# A minibinder against Bacillaceae protein xpaC

The binder covers a mostly helical surface of protein xpaC, where exposed hydrophobic side chains lie between a short loop and a stretch rich in lysine and arginine. All structures and effects described here come from computational prediction, and no binding has been measured.

Target sequence: MNSFLAFIVKSFISVPTTATVWLVSFFAFDQTFLLSSGFALVGGGIAYFGTSAIIKQSFLRKHRLTRKEYQYIERNLKEAKKKLARLNKSLFTVRHIPSLKQRVDLHRVTKKIYRLSKSEPRRFYLAERFYFSHLDSVVELTEKYAFLSSQPKKNSELERSLHETRRVLEELTHTIEKDLHKMLTNDIDDLHFEIDVAKNSNKQANDSAFLDQNRR

Starting binder, 90 residues: SPKMKRIIEINSALIARVAPEADSEENREGVAWARRLLAETKEGLANGEADSDETIHAAQNAFMVIVSLHDDPDIPIDEAIKDEIYPLHA

A model of the two together, with the target as the first chain:
Amino acid sequence: MNSFLAFIVKSFISVPTTATVWLVSFFAFDQTFLLSSGFALVGGGIAYFGTSAIIKQSFLRKHRLTRKEYQYIERNLKEAKKKLARLNKSLFTVRHIPSLKQRVDLHRVTKKIYRLSKSEPRRFYLAERFYFSHLDSVVELTEKYAFLSSQPKKNSELERSLHETRRVLEELTHTIEKDLHKMLTNDIDDLHFEIDVAKNSNKQANDSAFLDQNRR
Amino acid sequence: SPKMKRIIEINSALIARVAPEADSEENREGVAWARRLLAETKEGLANGEADSDETIHAAQNAFMVIVSLHDDPDIPIDEAIKDEIYPLHA
Repeated sequence: MNSFLAFIVKSFISVPTTATVWLVSFFAFDQTFLLSSGFALVGGGIAYFGTSAIIKQSFLRKHRLTRKEYQYIERNLKEAKKKLARLNKSLFTVRHIPSLKQRVDLHRVTKKIYRLSKSEPRRFYLAERFYFSHLDSVVELTEKYAFLSSQPKKNSELERSLHETRRVLEELTHTIEKDLHKMLTNDIDDLHFEIDVAKNSNKQANDSAFLDQNRR
Repeated sequence: SPKMKRIIEINSALIARVAPEADSEENREGVAWARRLLAETKEGLANGEADSDETIHAAQNAFMVIVSLHDDPDIPIDEAIKDEIYPLHA
């Protein structure tokens, strides 16, 4: 609520309160004009600042509810930052695989999801599979790959397992790219549903198909 | 090797671009790390070991550290740089 709207609300409550106190003091308690005006100013002042305190308390209560959700999201993002640091450490020490391109792609997409969640915390809930499953999987797989690839003796079974791990990491990177796309497109899908509902109402009244084309 | 010399030039130019923007202690440490890896790459080239796993990994890891120093993952890496660095294999 901006300061202009808050001033309007405070004035709308304060003015009637001031008028009521003045009238009651002058007519009901038989007070003089000056004394009634004095009581009205005190009453109006109490009403103005009381309304301000109520608005501030409602804002703080609303913030406390948002603050609890924000704290939950921030705790999970703090844990995710630690996992991203582990991922980056593994990507820096892997000698043979994944390829440099795959390492860069994985780093960039995971960082993008994290930055979107930091800048718009509400988007965290759209990426829960990333934060609670796919991030853990990619960190663990990359760390295991780095350990196995560093072994001094490799046989054909180990080489085949390392090759399959590279394939799985590639697939997981594409899955994480889909996690990012989900963060960006779910609001669009909700908007399309709302447009379809409005479109049905407007078709009974001969609506515009032009708006539907502009939403594609 | 002309390929490794070119990669050293690319990584050196990228570090020079990133180093003035490193305002945090973490990023300054990252720049220092990238410079150490570049020095390892140069040493490998000077010793005639440009095709060794160690030299190639040092070059790749220098690039990876540089990429990690960008704050905005949406800033594209030049396609010409990608075309020269990504085919490098140990």

The binder's third helix lies across target Phe92, Leu100 and Val104, with support from its fourth helix. Aspartates at and just beyond the end of the third helix meet target Lys112 and Arg115. Each design applies one or more swaps to the best design so far.

## Design 1: His57Glu, Val65Leu, Ile85Arg

Binder His57 touches target Arg95 and His96 and hydrogen-bonds to the Arg95 backbone. Binder Val65 contacts target Phe92, and Ile85 contacts target Leu100.

Relative to the starting binder, these swaps are likely very detrimental to binding. No reliable bound arrangement emerges, possibly because a charged arginine suits the target's leucine poorly, though any of the swaps could be responsible.

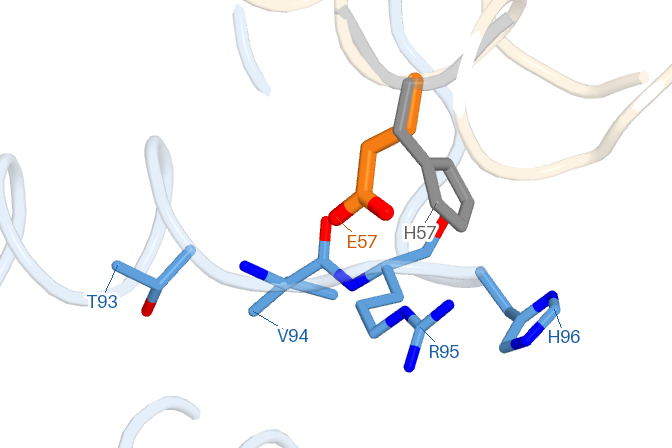
His57Glu overlaid on the earlier pose near target Arg95 and His96, with the old side chain gray, the new one orange and target residues blue. Throughout, dashed lines are the polar contacts of just the one model drawn; the text follows the consensus of the predictions, so the two can differ.

## Design 2: Val65Leu, Asp72Val, Asp74Asn

Binder Val65 rests against target Phe92, while Asp72 and Asp74 form salt bridges with target Arg115 and Lys112, respectively.

The predicted verdict is greatly reduced binding. The binder's placement becomes uncertain, and removing negative charge beside a basic surface is a plausible cause.

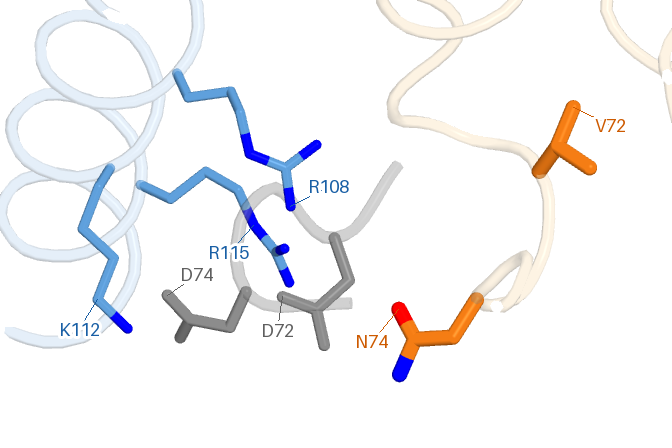
Asp72Val and Asp74Asn overlaid on the earlier pose, with target Arg108, Lys112 and Arg115.

## Design 3: Gln60Met

Gln60, in the binder's third helix, touches target Leu100 and hydrogen-bonds to target Arg103.

Introducing Gln60Met is expected to lower binding sharply, leaving no well-defined complex. Methionine has a similar length but lacks the amide, which suggests that the hydrogen bond matters.

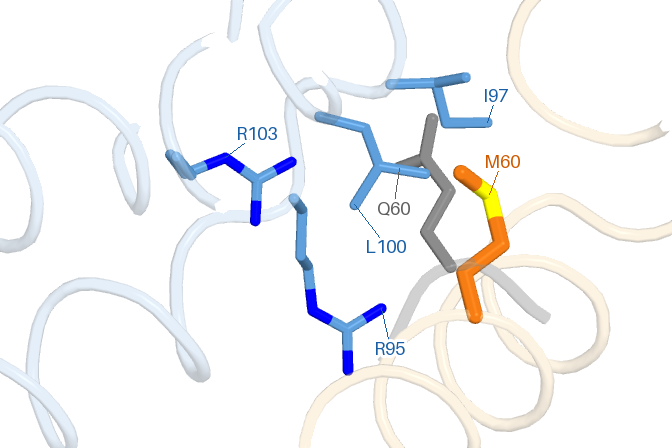
Gln60Met beside target Leu100 and Arg103.

## Design 4: Gln60Val

A short, branched valine replaces the same glutamine between target Leu100 and Arg103.

Gln60Val is likely to be far worse for binding than the starting sequence. The binder cannot be placed reliably, perhaps because valine, like methionine, offers the arginine no good hydrogen-bond partner.

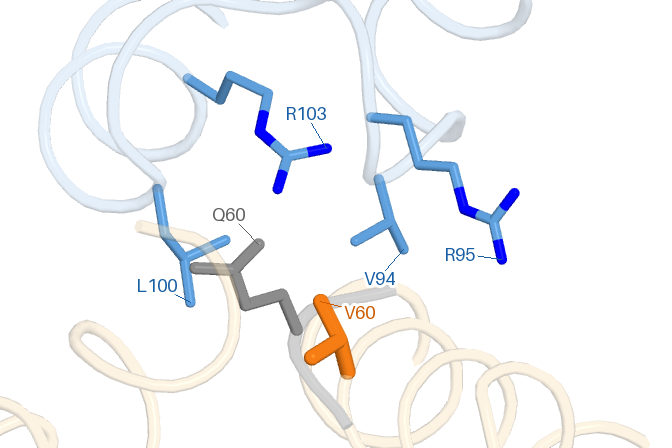
Gln60Val with target Arg95, Leu100 and Arg103.

## Design 5: Val67Ala, Ser68Ala, Asp72Ala

Along the binder's third helix, Val67 touches target Val104, Ser68 touches target Phe92, and Asp72 pairs with target Arg115.

The computed verdict on these alanines is much weaker binding, with no dependable pose. Trimming the side chains probably costs both packing and charge pairing, in unknown proportions.

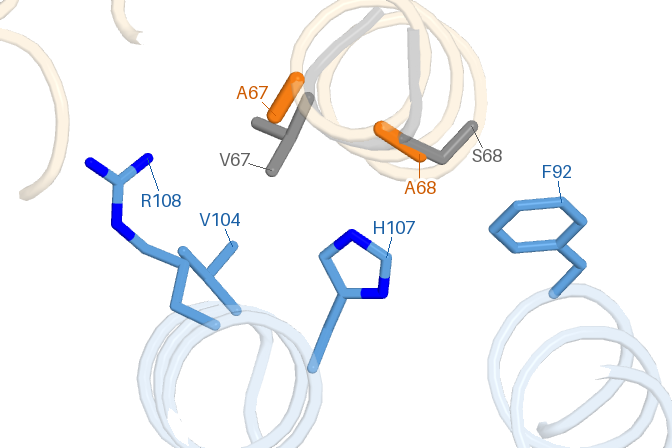
Val67Ala and Ser68Ala overlaid on the earlier pose, with target Phe92, Val104 and His107.

## Design 6: Phe63Tyr, Met64Arg, Asp72Glu

Binder Phe63 covers target Leu100 and Val104, and Met64 nestles among target Phe92, Arg103, Val104 and His107. Binder Asp72 pairs with target Arg115.

Introducing these swaps is predicted to lower binding severely. The new contacts are uncertain, but arginine would bring positive charge into a partly hydrophobic site next to target Arg103.

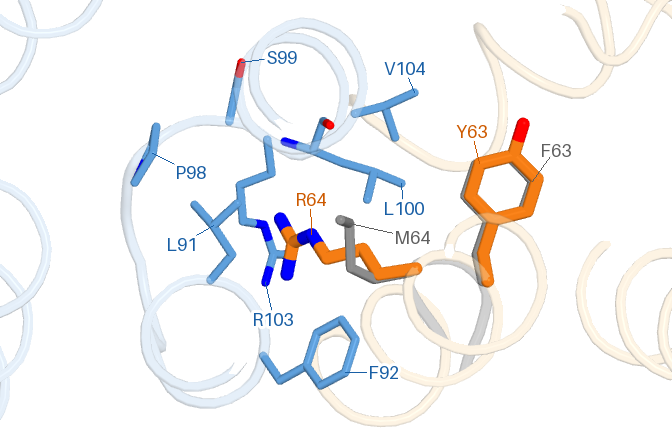
Phe63Tyr and Met64Arg overlaid on the earlier pose, with target Phe92, Leu100, Arg103 and Val104.

## Design 7: Gln60Ile, Phe63Leu, Asp71Glu

Binder Gln60 contacts target Leu100 and Arg103, Phe63 covers target Leu100 and Val104, and the Asp71 backbone hydrogen-bonds to target Arg115.

This combination is likely very harmful to binding, and it yields no trustworthy pose. Loss of the glutamine's amide would fit Designs 3 and 4, although the other swaps may contribute.

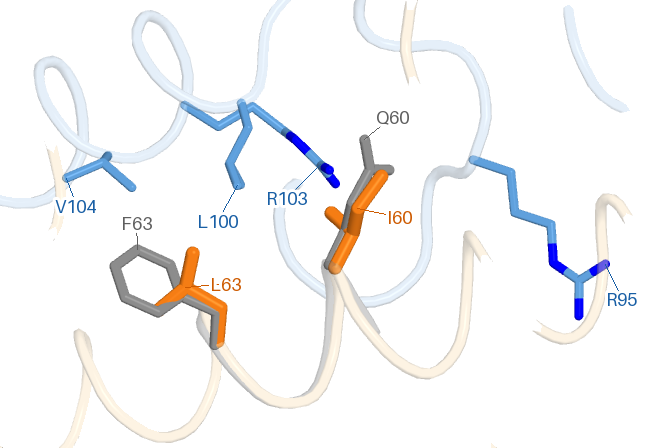
Gln60Ile and Phe63Leu near target Leu100, Arg103 and Val104.

## Design 8: Tyr86Met

Tyr86, in the binder's fourth helix, lies against target Leu100 and Lys101.

The modelled verdict on Tyr86Met is a large loss of binding, with the binder's position unresolved. A flexible methionine probably cannot replace the ring's broad packing surface.

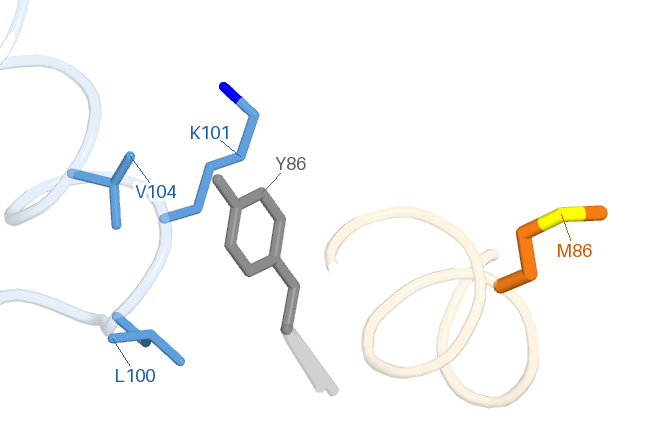
Tyr86Met overlaid on the earlier pose, with target Leu100, Lys101 and Val104.

## Design 9: Phe63Tyr, Met64Glu, Asp72Ala

Binder Phe63 and Met64 cover the hydrophobic patch around target Val104, while Asp72 pairs with target Arg115.

Introducing this set is expected to weaken binding greatly, and no convincing complex forms. Together with Design 6, this hints that binder position 64 tolerates neither charge, but both designs also carry Phe63Tyr and alter Asp72.

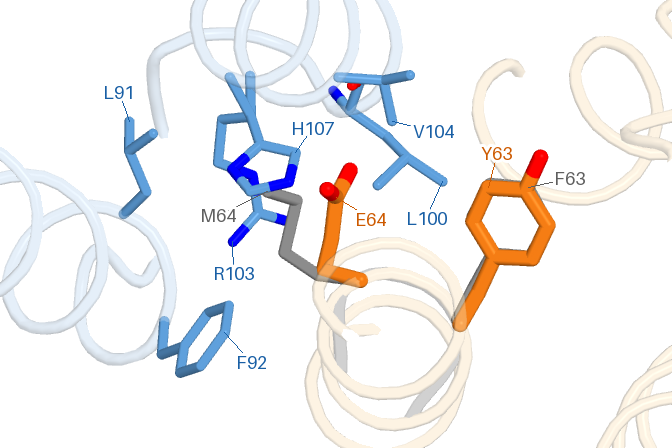
Phe63Tyr and Met64Glu overlaid on the earlier pose, with target Phe92, Arg103, Val104 and His107.

## Design 10: Trp33Arg

Trp33 sits in the binder's second helix and makes no consistent contact with the target.

Relative to the starting binder, Trp33Arg is likely highly beneficial for binding, and this becomes the best design so far.

The arginine has no persistent target contact either, but the interface shifts. Binder His57 now touches target Thr93, Ser68 hydrogen-bonds to target His107, and His89 reaches target Leu100. Backbone hydrogen bonds from binder His70 and Asp71 to target Lys111 and Arg115 disappear, as does packing of Pro73 against target Arg108. The effect appears indirect, and the contacts do not reveal its cause.

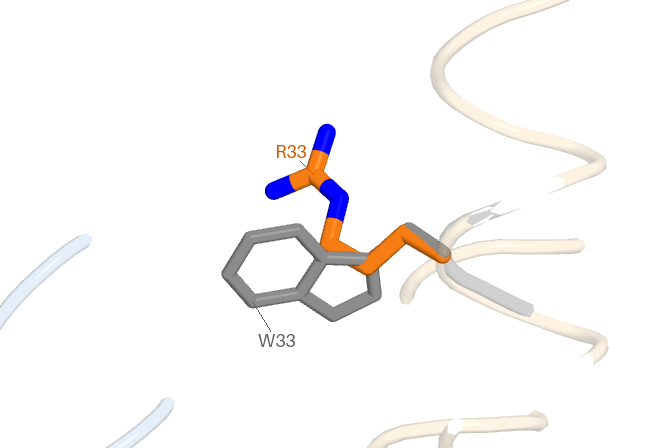
Trp33Arg with the old binder overlaid on the new pose and no target residue near enough to draw.

## Design 11: Glu54Ala

With Arg33 carried forward, this swap shortens binder Glu54, a third-helix residue that only grazes target Arg95.

The predicted verdict is reduced binding. Alanine still grazes the arginine, while binder His89 loses target Leu100. Weaker long-range charge attraction may play a part.

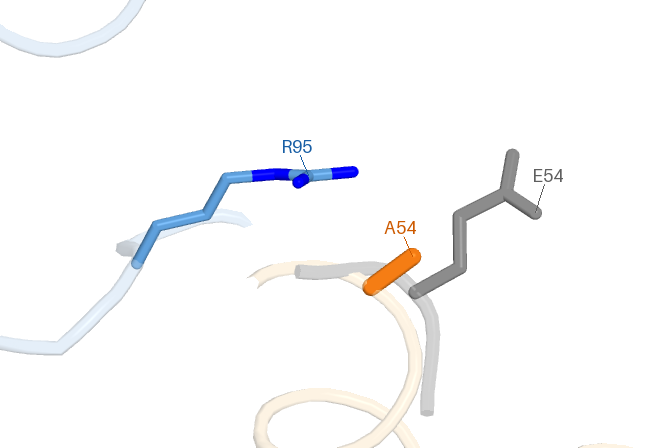
Glu54Ala beside target Arg95.

## Design 12: Val67Ile

Binder Val67 rests on target Val104, and isoleucine makes it one carbon larger.

Introducing Val67Ile is predicted to lower binding. Isoleucine keeps that contact and reaches target His107, and binder Asp71 and Pro73 gain contacts along the basic stretch. However, binder Ser68 loses its hydrogen bond to target His107, and His57 loses its links to target Phe92 and Thr93. The extra bulk may displace the helix.

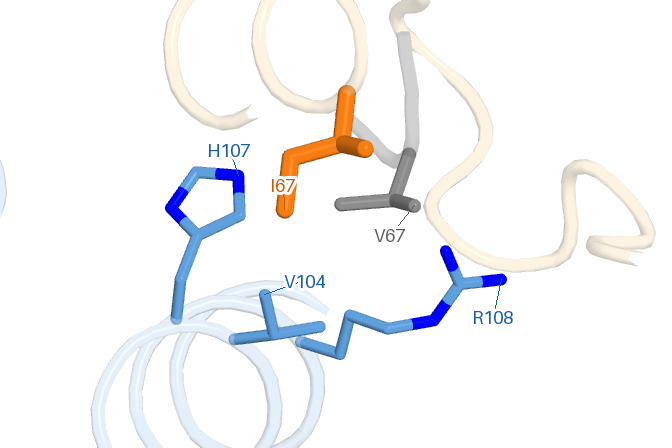
Val67Ile with target Val104, His107 and Arg108.

## Design 13: Phe63Leu, His70Tyr, Tyr86Met

Binder Phe63 and Tyr86 share target Leu100 and also touch target Val104 and Lys101, respectively. In the best design so far, His70 hydrogen-bonds to target Lys111 and Arg115.

Against that design, these swaps are likely very detrimental to binding. Binder Leu63 only brushes target Leu100, and Tyr70 and Met86 make no lasting contact. Binder Ser68 gains a hydrogen bond to target Lys111 and Asp71 a salt bridge to target Arg108, but these apparently cannot offset the lost aromatic packing.

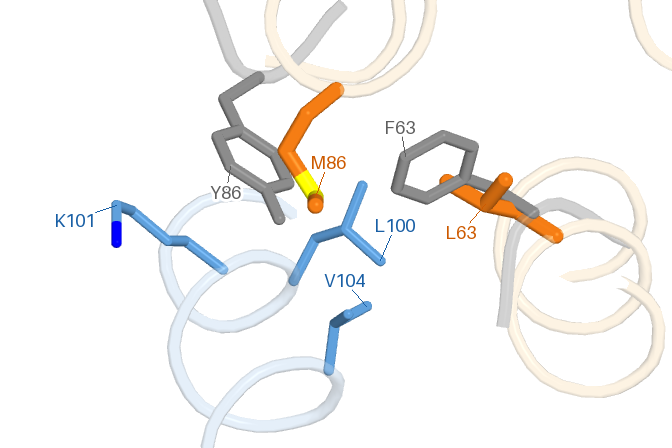
Phe63Leu and Tyr86Met near target Leu100, Lys101 and Val104.

## Design 14: Asp53His

Asp53, in the binder's third helix, has only glancing contact with target Arg95 and His96.

The computed verdict on Asp53His is weaker binding. Histidine just brushes target Arg95, while binder Phe63 and His89 lose target Leu100 and Met64 loses target Val104. Removing an acid near arginine may matter, but the local contacts do not explain these distant losses.

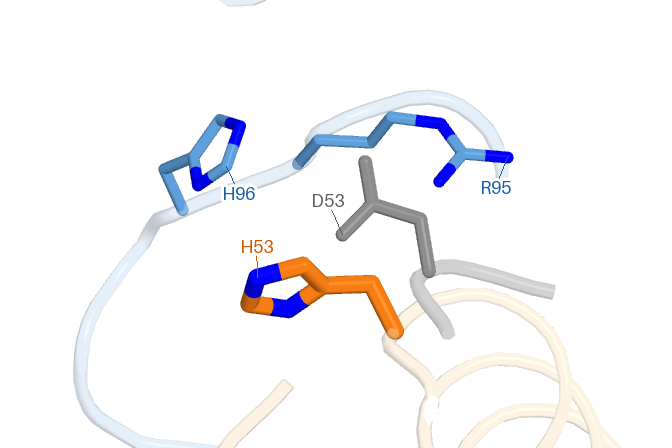
Asp53His beside target Arg95 and His96.

## Design 15: Ser68Thr, Tyr86Glu, His89Phe

Binder Ser68 hydrogen-bonds to target His107, Tyr86 lies against target Leu100 and Lys101, and His89 touches target Leu100.

Introducing these swaps is expected to lower binding. Binder Thr68 keeps the hydrogen bond and adds contacts with target Arg108 and Lys111, and Phe89 retains target Leu100. Binder Glu86, however, scarcely reaches the target, Asn61 loses its hydrogen bond to target Arg103, and Met64 leaves target His107. Loss of the tyrosine ring is a plausible cause, consistent with Design 8.

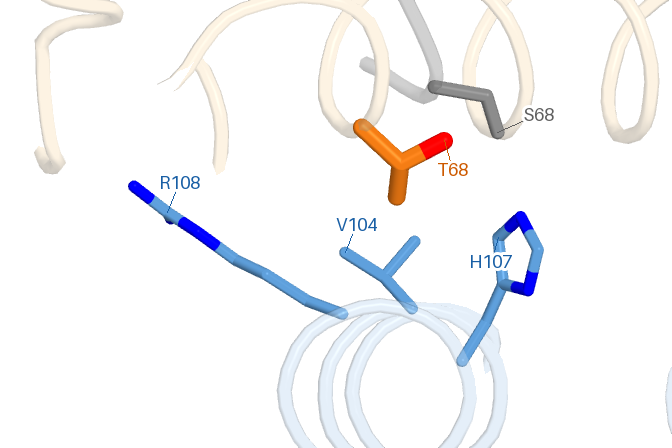
Ser68Thr with target Val104, His107 and Arg108.

## Design 16: Glu54Ala, Ser68Asp, His70Tyr

Binder Glu54 grazes target Arg95, Ser68 hydrogen-bonds to target His107, and His70 hydrogen-bonds to target Lys111 and Arg115.

Relative to the best design so far, this combination is likely beneficial for binding, and all three swaps are kept.

Binder Asp68 preserves the bond to target His107 and adds a salt bridge to target Lys111. Binder Ala54 remains marginal, and Tyr70 has no stable target contact. Elsewhere, binder Asp71 pairs with target Arg108 and Arg33 meets target Phe92, while Met64 loses target Val104. The salt bridges may explain the gain, especially since Glu54Ala alone is unfavorable, but neither of the other swaps is tested by itself.

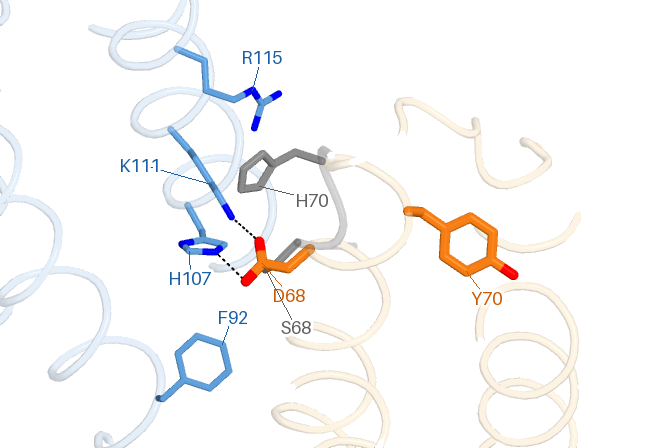
Ser68Asp and His70Tyr with target Phe92, His107, Lys111 and Arg115.

## The best design overall

Design 16 carries Trp33Arg, Glu54Ala, Ser68Asp and His70Tyr. It has a confidently modelled interface and is predicted to bind far better than the starting binder.

Final sequence: SPKMKRIIEINSALIARVAPEADSEENREGVARARRLLAETKEGLANGEADSDATIHAAQNAFMVIVDLYDDPDIPIDEAIKDEIYPLHA

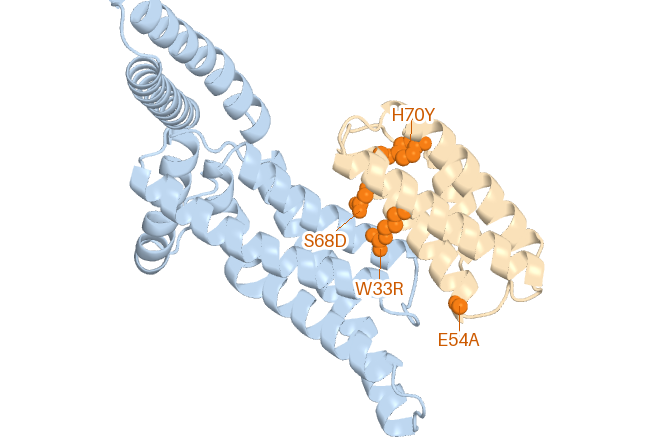
The final complex, with the target pale blue, the binder pale orange and side chains that differ from the start as orange spheres.

## What xpaC wants from a binder

The predictions favor hydrophobic cover over target Phe92, Leu100 and Val104, supplied by aromatic Phe63 and Tyr86, flexible Met64, and compact Val65 and Val67. Polar binder residues border this patch: Gln60 and Asn61 hydrogen-bond to target Arg103, and His57 to the target backbone at Phe92 and Val94.

They also favor aspartates at binder positions 68 and 71, facing target Lys111 and Arg108. Arginine in place of binder Trp33 gives the largest predicted gain, so positions outside the direct interface deserve attention.

Single swaps argue against making binder Gln60 hydrophobic, replacing the Tyr86 ring, enlarging Val67, or removing Asp53 or Glu54 on its own. Charge at binder position 64 and leucine at 63 also look unfavorable, though that evidence comes only from combined swaps.